# Designing a minibinder for a Bifidobacterium transposase family protein

The surface this binder covers combines a largely hydrophobic helix, the loops beside it and a short stretch of strand. It belongs to a transposase family protein from Bifidobacterium, and the binder is a helical protein of 63 residues. All structures and outcomes here are a model's predictions, untested by experiment.

Target sequence: MIEKVNETARLGIESSAFDGRVLLGLDRLGLNPVSQRHVTAGSRAGVWLIGCEPADDAARYCRDCGAMGRVRSSWRRRFAHTPVGQHAVHLMVRVRRYECASCARSWTDDLTRIADEGRRLTAAAVWWAAAEVVLKSKSVCVLSS

Starting binder: QKYSIEELYKYEDVMSKKEIEEIYSIYKEKFGEEKAFLIFYNILEYLINGDDEAYERYTKAAQ

Backbone model:
């Protein structure tokens, strides 16, 4: 099967801008990365913290009346995510609470695409953990019974 | 010491008890109970705390 190939053939090959959102799977979580930093504890490799914000502007609008919500508070949630290149990665996600300017309803950013309620691990990282050593094993046992 | 699934229940805020039991069962069948605990515990330590020695321990244990 022939895969489509970019035909920019000559020395003028154009590179595209790096998009870490796609490489980290953040686009599927509805997140925009806005910062990164490395947090170490002594001699450990530590964790890469990726600061993230919700990407979906529709979440700012009241579902009932369509008026733009006013941010009343915000905080951050920290989730362990899938490792990248054997580096442990955590997402530091900003969460906003809104109040409707028209009808005074309030709501918060929806995190269900990221993790189950109350969890500190993304759903993707749960699946990564389940598969990590099974897929690296030389023999695959029958898994159903 | 004690190598049992009950020591993993402290991670219930990380993944559900049902998920812990399902993953541990798969690891136990493949590696035996003692290795299953060591592997799973160290995977969680790697993910949660970024402990690269935990990465090496579970990788070695899964060989």
């Amino acid at each position: 099967m022939i895969e489509k190939v970019n035909e920019t053939a000559r020395l003028g090959i154009e590179s595209s801008a790096f998009d870490g959102r796609v490489l980290l799977g953040l686009d599927r979580l509805g997140l925009n990365p806005v910062s990164q930093r490395h947090v170490t504890a002594g001699s450990r490799a530590g964790v890469w913290l990726i600061g993230c914000e919700p990407a979906d502007d529709a979440a700012r609008y009241c579902r009932d009346c369509g008026a733009m919500g006013r941010v009343r508070s915000s905080w951050r949630r920290r989730f362990a995510h899938t490792p990248v290149g054997q580096h442990a990665v955590h997402l530091m996600v900003r969460v906003r609470r809104y109040e409707c300017a028209s009808c005074a309803r309030s709501w918060t950013d929806d995190l269900t695409r990221i993790a189950d309620e109350g969890r500190r691990l993304t759903a993707a990282a749960v699946w990564w953990a389940a598969a990590e050593v099974v897929l690296k094993s030389k023999s695959v046992c029958v898994l159903s019974s | 010491q004690k190598y049992s699934i009950e020591e993993l229940y402290k991670y219930e805020d990380v993944m559900s008890k049902k998920e812990i039991e399902e993953i541990y069962s798969i690891y136990k069948e493949k590696f035996g109970e003692e290795k299953a605990f060591l592997i799973f515990y160290n995977i969680l330590e790697y993910l949660i705390n970024g402990d690269d020695e935990a990465y090496e321990r579970y990788t070695k244990a899964a060989q």

Each trial alters the parent sequence, the best design up to that point, and is compared with it. Changes are always in the binder, and the residues they contact are the target's.

## The target helix and the patch beside it

Trial 1. Binder Y27, in helix 2, rests on target V133 and hydrogen-bonds to the backbone of A129. What does Y27K do?

Result: Predicted binding is reduced, and the parent stays. The model finds no reliable pose. Lysine probably replaces the ring poorly against this nonpolar helix face.

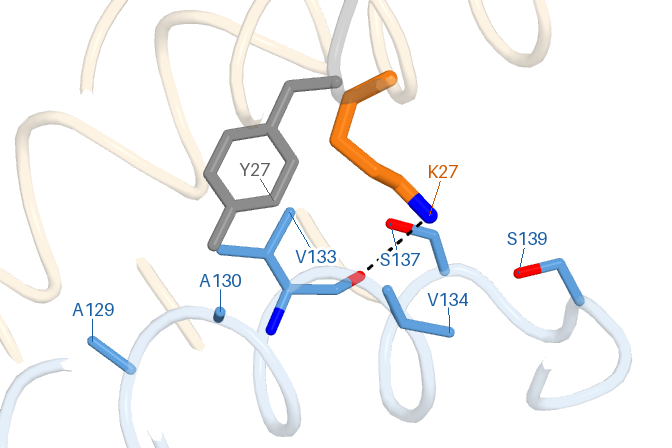
Y27K near target A129, V133 and S137, with the old side chain gray, the new one orange and target residues blue. These views use one predicted model apiece and draw its polar contacts as dashes; the text goes by what most predictions agree on, which may be fewer bonds.

Trial 2. Binder F31 touches target V133, while Y46 lies against P83 and W128 and bonds to the Q86 backbone. How does F31P/Y46E fare?

Result: The pair is predicted to be severely damaging, and its placement is uncertain. Proline may distort helix 2, and glutamate brings charge to a nonpolar patch. Either could be responsible.

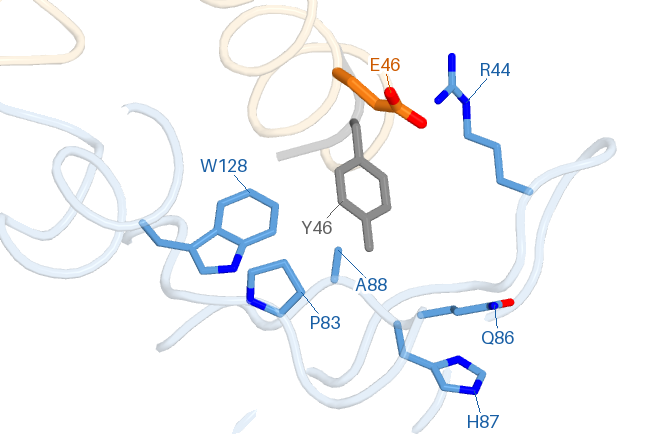
Y46E beside target P83, Q86 and W128.

Trial 3. Binder L47, in helix 3, nestles among target P83, L121 and W128, with a backbone hydrogen bond to H90. What follows from F31L/L47E, which also alters the ring on V133?

Result: Predicted affinity decreases sharply, with no dependable pose. Burying a carboxylate is a plausible cost, though F31L may contribute.

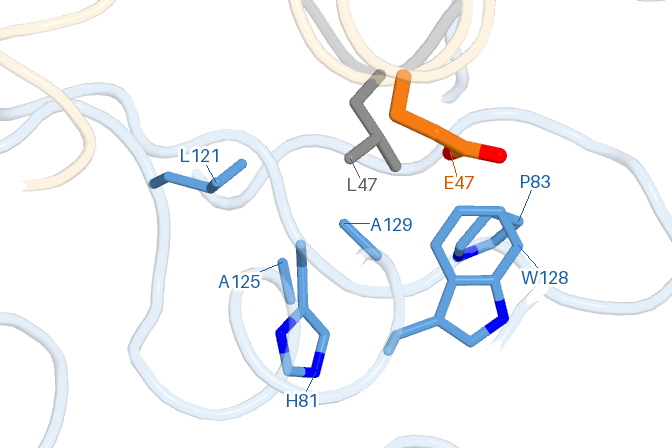
L47E, overlaid on the parent's pose, among target P83, L121 and W128.

Trial 4. Binder K30 leans on target S137, and Y46 meets P83, W128 and the Q86 backbone. What about K30E/Y46F?

Result: Predicted binding is improved, and this becomes the parent sequence. F46 gives up the hydrogen bond and lies against P83, Q86, H87 and A88, while E30 only grazes V134 and S137. The loop may prefer a nonpolar ring, but this trial cannot separate the changes.

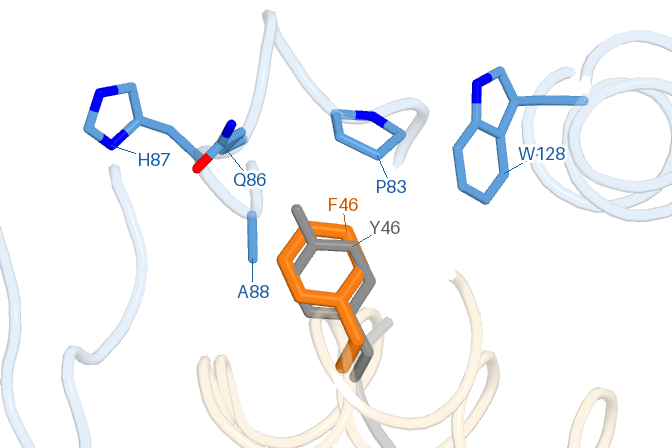
Y46F beside target P83, Q86, H87 and A88.

## The strand and the rim of the site

Trial 5. Binder I48 hydrogen-bonds to target H90 through its backbone. Does I48L matter?

Result: Predicted affinity increases, and L48 is carried forward. The H90 bond persists, and binder V14 gains contact with R120. Leucine may sit more comfortably in helix 3 than beta-branched isoleucine, although the contacts offer little explanation.

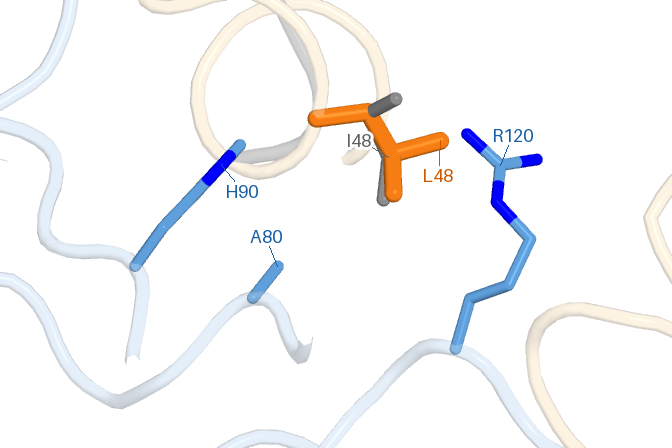
I48L near target A80, H90 and R120.

Trial 6. Binder Y27 still meets target A129 and V133. How does Y27K behave in this parent?

Result: It is predicted to impair binding greatly. K27 touches V133 and bonds to S137, but the A129 bond disappears. Binder E19 gains a salt bridge with R119, while E12 and V14 lose backbone bonds to R119 and L121. The tyrosine may help position the whole binder.

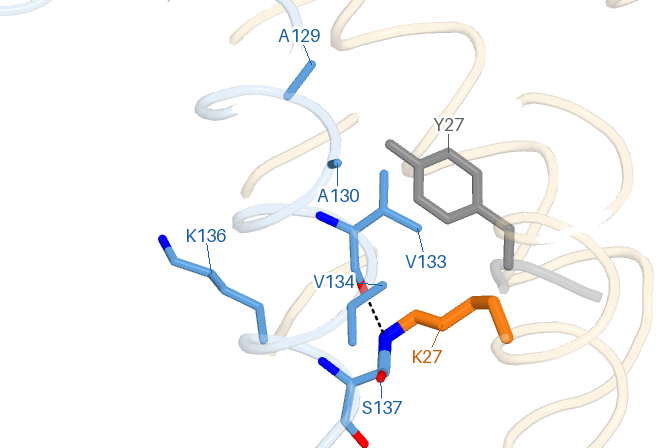
Y27K along target A129, V133 and S137.

Trial 7. Binder E19 touches target V126 near the like-charged D116, and E30 bonds to S137 and pairs with K138. I43 skims the helix around W128, and D51 touches R44. What does E19P/E30K/I43F/D51Q do?

Result: By the model, this variant is far less likely to bind, and no pose is trustworthy. A helical proline or crowding by phenylalanine could explain it, but neither is isolated.

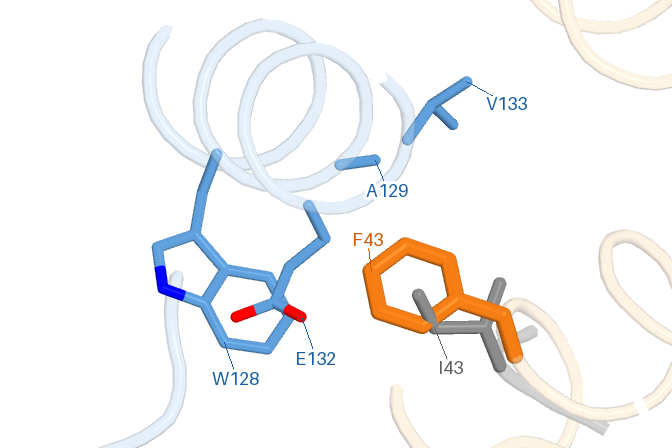
I43F facing target W128, A129, E132 and V133.

Trial 8. Binder D13 makes a salt bridge and a backbone bond with target R120, and I26 brushes A130 and V134. G50 bonds to the target's G46 backbone, and D51 touches R44. How does D13N/I26V/G50S/D51S compare?

Result: Predicted binding is greatly reduced, leaving the pose unresolved. Two negative charges beside arginines are removed, and serine may disfavor a loop shape that glycine allows. Their separate effects are unknown.

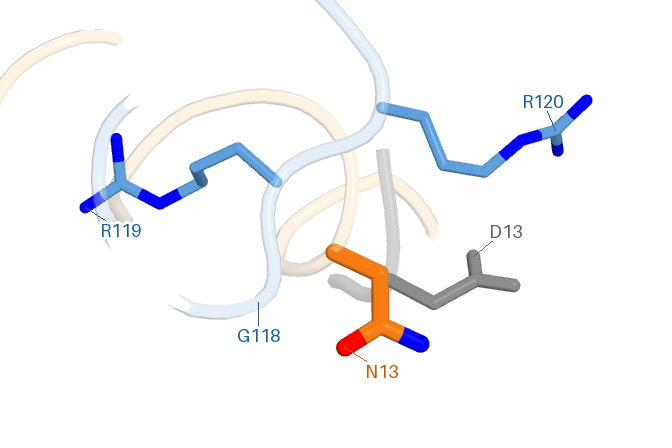
D13N beside target G118, R119 and R120.

## Binder helices 2 and 3 against the center

Trial 9. Binder Y27 sits on target A129 and V133, and L47 on P83, L121 and W128. What happens with Y27K/L47V?

Result: Predicted affinity falls steeply. K27 again trades the A129 bond for one to S137, while binder V47 keeps L121, W128 and H90 but loses P83. Y27K alone causes a large predicted loss, so this says little about valine.

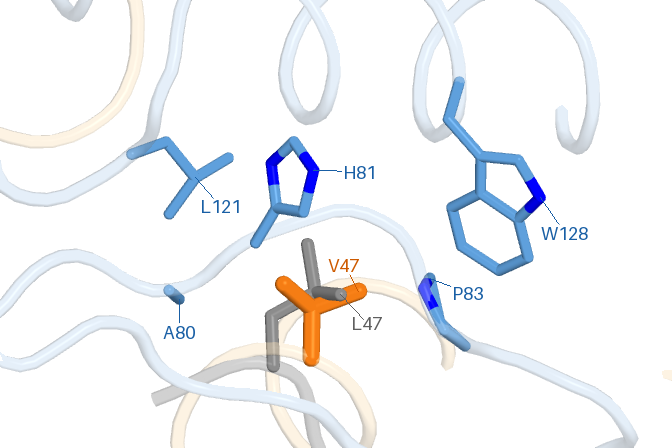
L47V among target P83, L121 and W128.

Trial 10. Binder F46 lies against target P83, Q86 and A88, while Y27 holds A129 and V133. What is the effect of Y27L/F46Y?

Result: The combination is predicted to be very damaging and yields no settled pose. Leucine cannot supply the side-chain bond to A129, and F46Y undoes part of trial 4. Both may count.

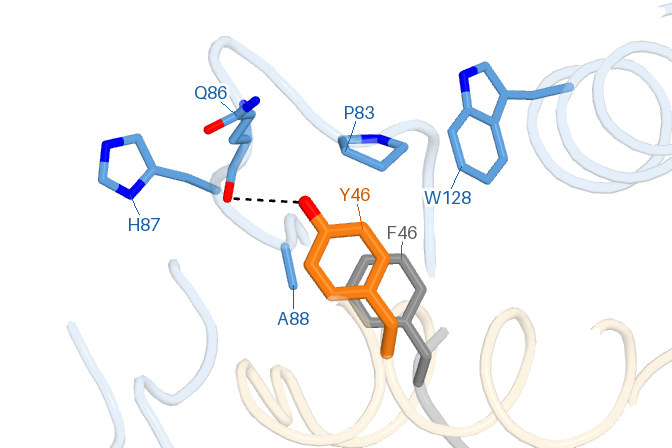
F46Y near target P83, Q86 and A88.

Trial 11. Binder E30 hydrogen-bonds to target S137 and forms a salt bridge with K138. What does E30K do alone?

Result: Predicted binding is essentially unchanged, and the parent is kept. K30 rests against V134 and S137 without either polar bond, so those bonds seem to add little. This points to Y46F as the likelier source of the gain in trial 4.

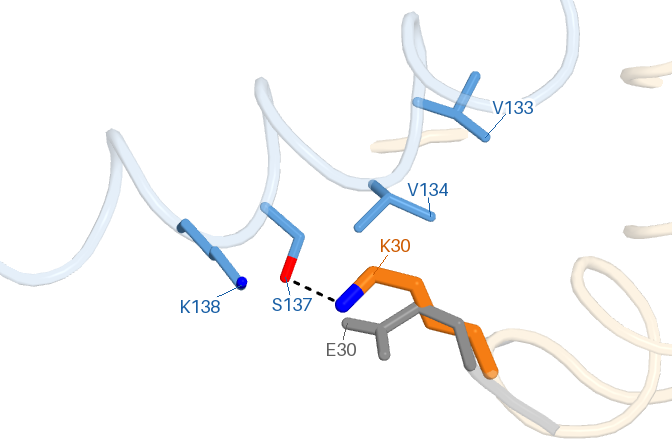
E30K beside target V134, S137 and K138.

## The flanking loop and helix 4 of the binder

Trial 12. Binder E12 makes a backbone bond to target R119. Y58, in helix 4, bonds to E132 and touches both it and V133. How does E12Y/Y58F fare?

Result: The pair is predicted to impair binding. Y12 keeps the backbone bond, but F58 retains only V133, and binder Y27 and A62 lose contact with that valine. The missing hydroxyl is a reasonable suspect, though E12Y is not excluded.

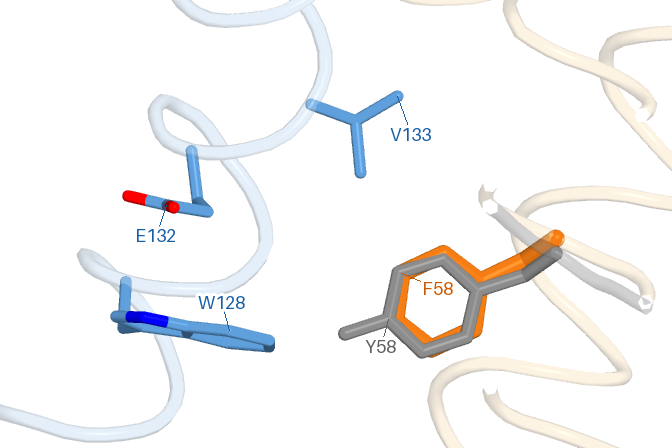
Y58F near target W128, E132 and V133.

Trial 13. Binder I23 touches target A130, F31 touches V133 and S137, A62 touches V133, and L47 meets P83, L121 and W128. What comes of I23V/F31L/L47E/A62Q?

Result: Predicted binding is much reduced, with no credible placement. F31L/L47E recurs from trial 3, again suggesting that buried charge or the lost ring is costly.

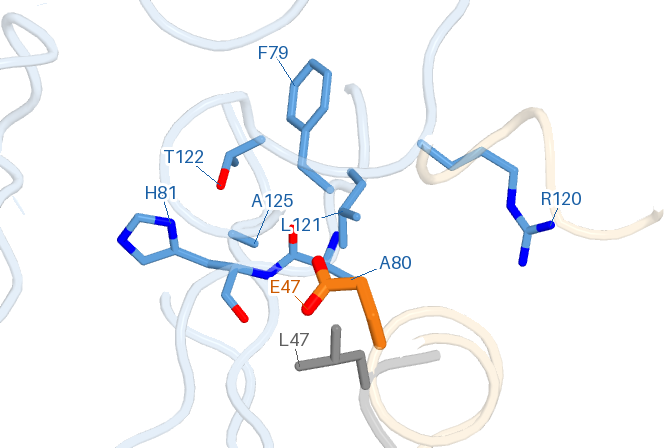
L47E, overlaid on the parent's pose, near target H81, L121 and A125.

Trial 14. With binder Y27 on target A129 and V133, and F46 on P83, Q86 and A88, what does Y27V/F46Y do?

Result: The model makes binding far less likely and cannot place the binder with confidence. Valine lacks tyrosine's reach and hydroxyl, which may matter most, since the starting design accommodates Y46.

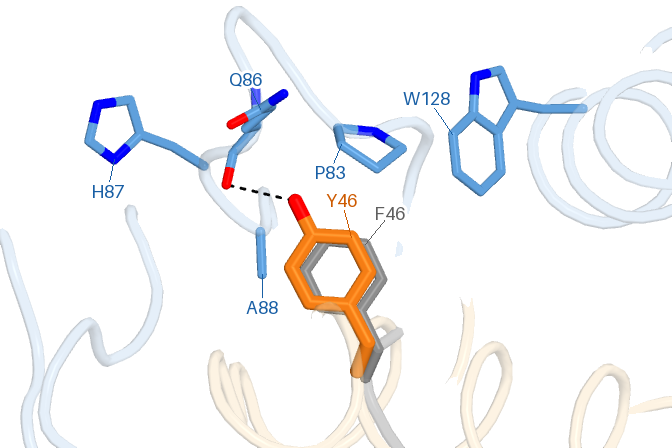
F46Y against the target loop at P83, Q86, H87 and A88.

Trial 15. Binder Y27 and Y58 both touch target V133, bonding to A129 and E132 respectively. L48 bonds to H90, and Y55 rests on Q86. What about Y27F/L48F/Y55Q/Y58K?

Result: Predicted affinity decreases greatly, and the pose is unreliable. Replacing three tyrosines probably sacrifices both packing and hydrogen bonds, but no single change can be blamed.

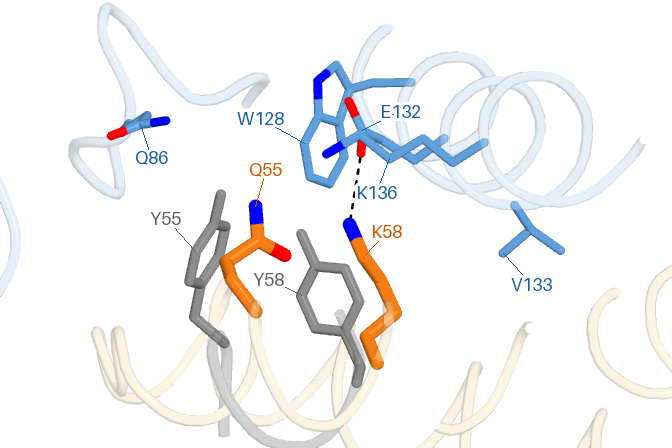
Y58K and Y55Q near target Q86, E132, V133 and K136.

## Binder helix 3 and its surroundings

Trial 16. Binder F46 covers target P83, Q86 and A88. How does F46H compare?

Result: Predicted binding is reduced. H46 keeps P83 and bonds to the Q86 backbone, as tyrosine did, but loses A88. Binder Y58 also loses E132. Nonpolar coverage appears more valuable here than a hydrogen bond.

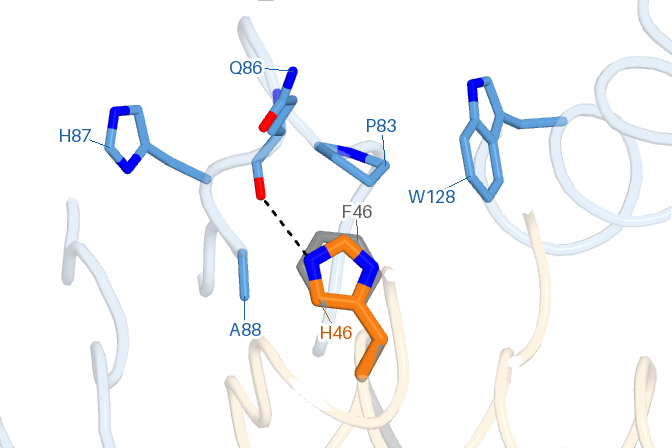
F46H beside target P83, Q86 and A88.

Trial 17. Binder L38, in helix 3, has no persistent contact with the target. What does L38I do?

Result: It is predicted to be tolerated, without a clear gain, so the parent stays. I38 also makes no lasting contact, which probably explains the indifference.

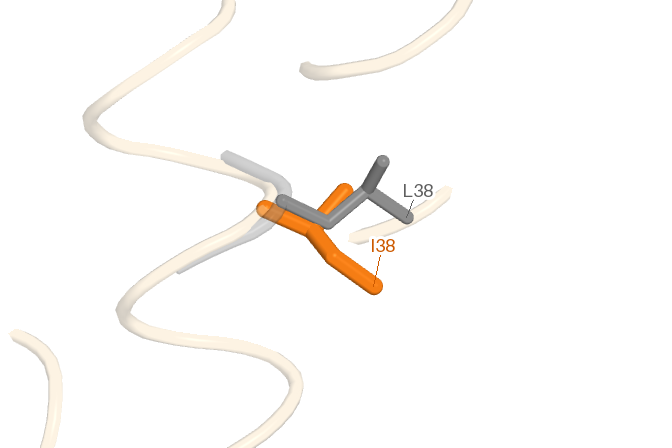
L38I, with no target residue close enough to draw.

Trial 18. Binder E12 bonds through its backbone to target R119, E22 has no regular partner, and E30 engages S137 and K138. L47 meets P83, L121 and W128. What follows from E12D/E22K/E30K/L47V?

Result: The set is predicted to be advantageous and becomes the parent sequence. D12 keeps the R119 bond, K22 just reaches W127, and K30 brushes V134 and S137. Binder V47 retains P83, W128 and H90 but loses L121. These contacts do not explain the gain, though they suggest that valine suffices in the pocket.

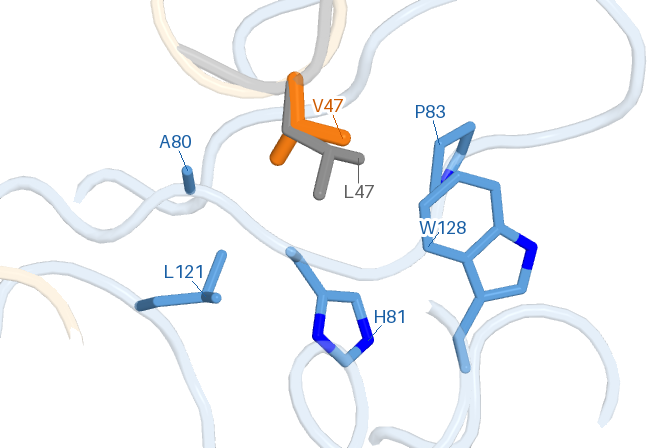
L47V near target H81, P83, L121 and W128.

Trial 19. Binder D12 bonds to target R119, and I43 rests on W128. D52 touches A45 and bonds to its backbone, while Y55 touches Q86 and bonds to K136. How does D12P/I43H/D52T/Y55S fare?

Result: It is predicted to impair binding severely, with no convincing pose. Proline restricts the loop, histidine adds polarity beside W128, and the other changes may break hydrogen bonds. Any could contribute.

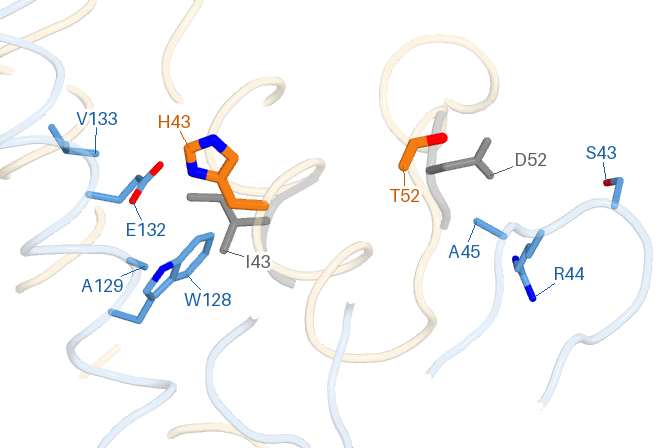
I43H and D52T near target R44, A45 and W128.

## What the target wants

The best design comes from trial 18 and differs from the start by E12D/E22K/Y46F/L47V/I48L. Its predicted binding is greatly improved over the start, and the model is confident in its interface.

Final binder: QKYSIEELYKYDDVMSKKEIEKIYSIYKEKFGEEKAFLIFYNILEFVLNGDDEAYERYTKAAQ

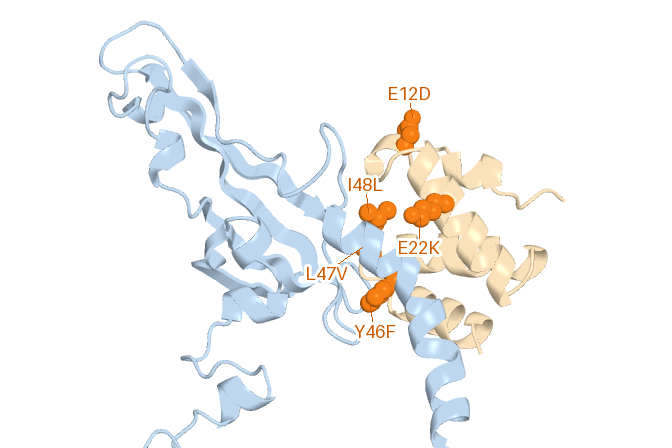
The final complex, with the target pale blue, the binder pale orange and side chains that differ from the start as orange spheres.

The predictions favor a nonpolar center: binder F46 against the target's P83 loop, valine or leucine at binder position 47 against P83 and W128, and I43 beside W128. They prefer leucine to isoleucine at position 48, whose backbone bonds to target H90.

Along the target helix, they favor binder Y27, whose ring covers V133 while it bonds to A129. Binder F31 on V133 and Y58 on E132 also look worth keeping, though they are only altered in combination. The same caveat applies at the rim, where binder D13 pairs with R120, and G50 and D52 bond to the target backbone at G46 and A45.

Binder positions 30 and 38 tolerate the swaps tried. The predictions argue against lysine at 27 and histidine at 46 and, less directly, against glutamate at 46 or 47 and proline in helix 2.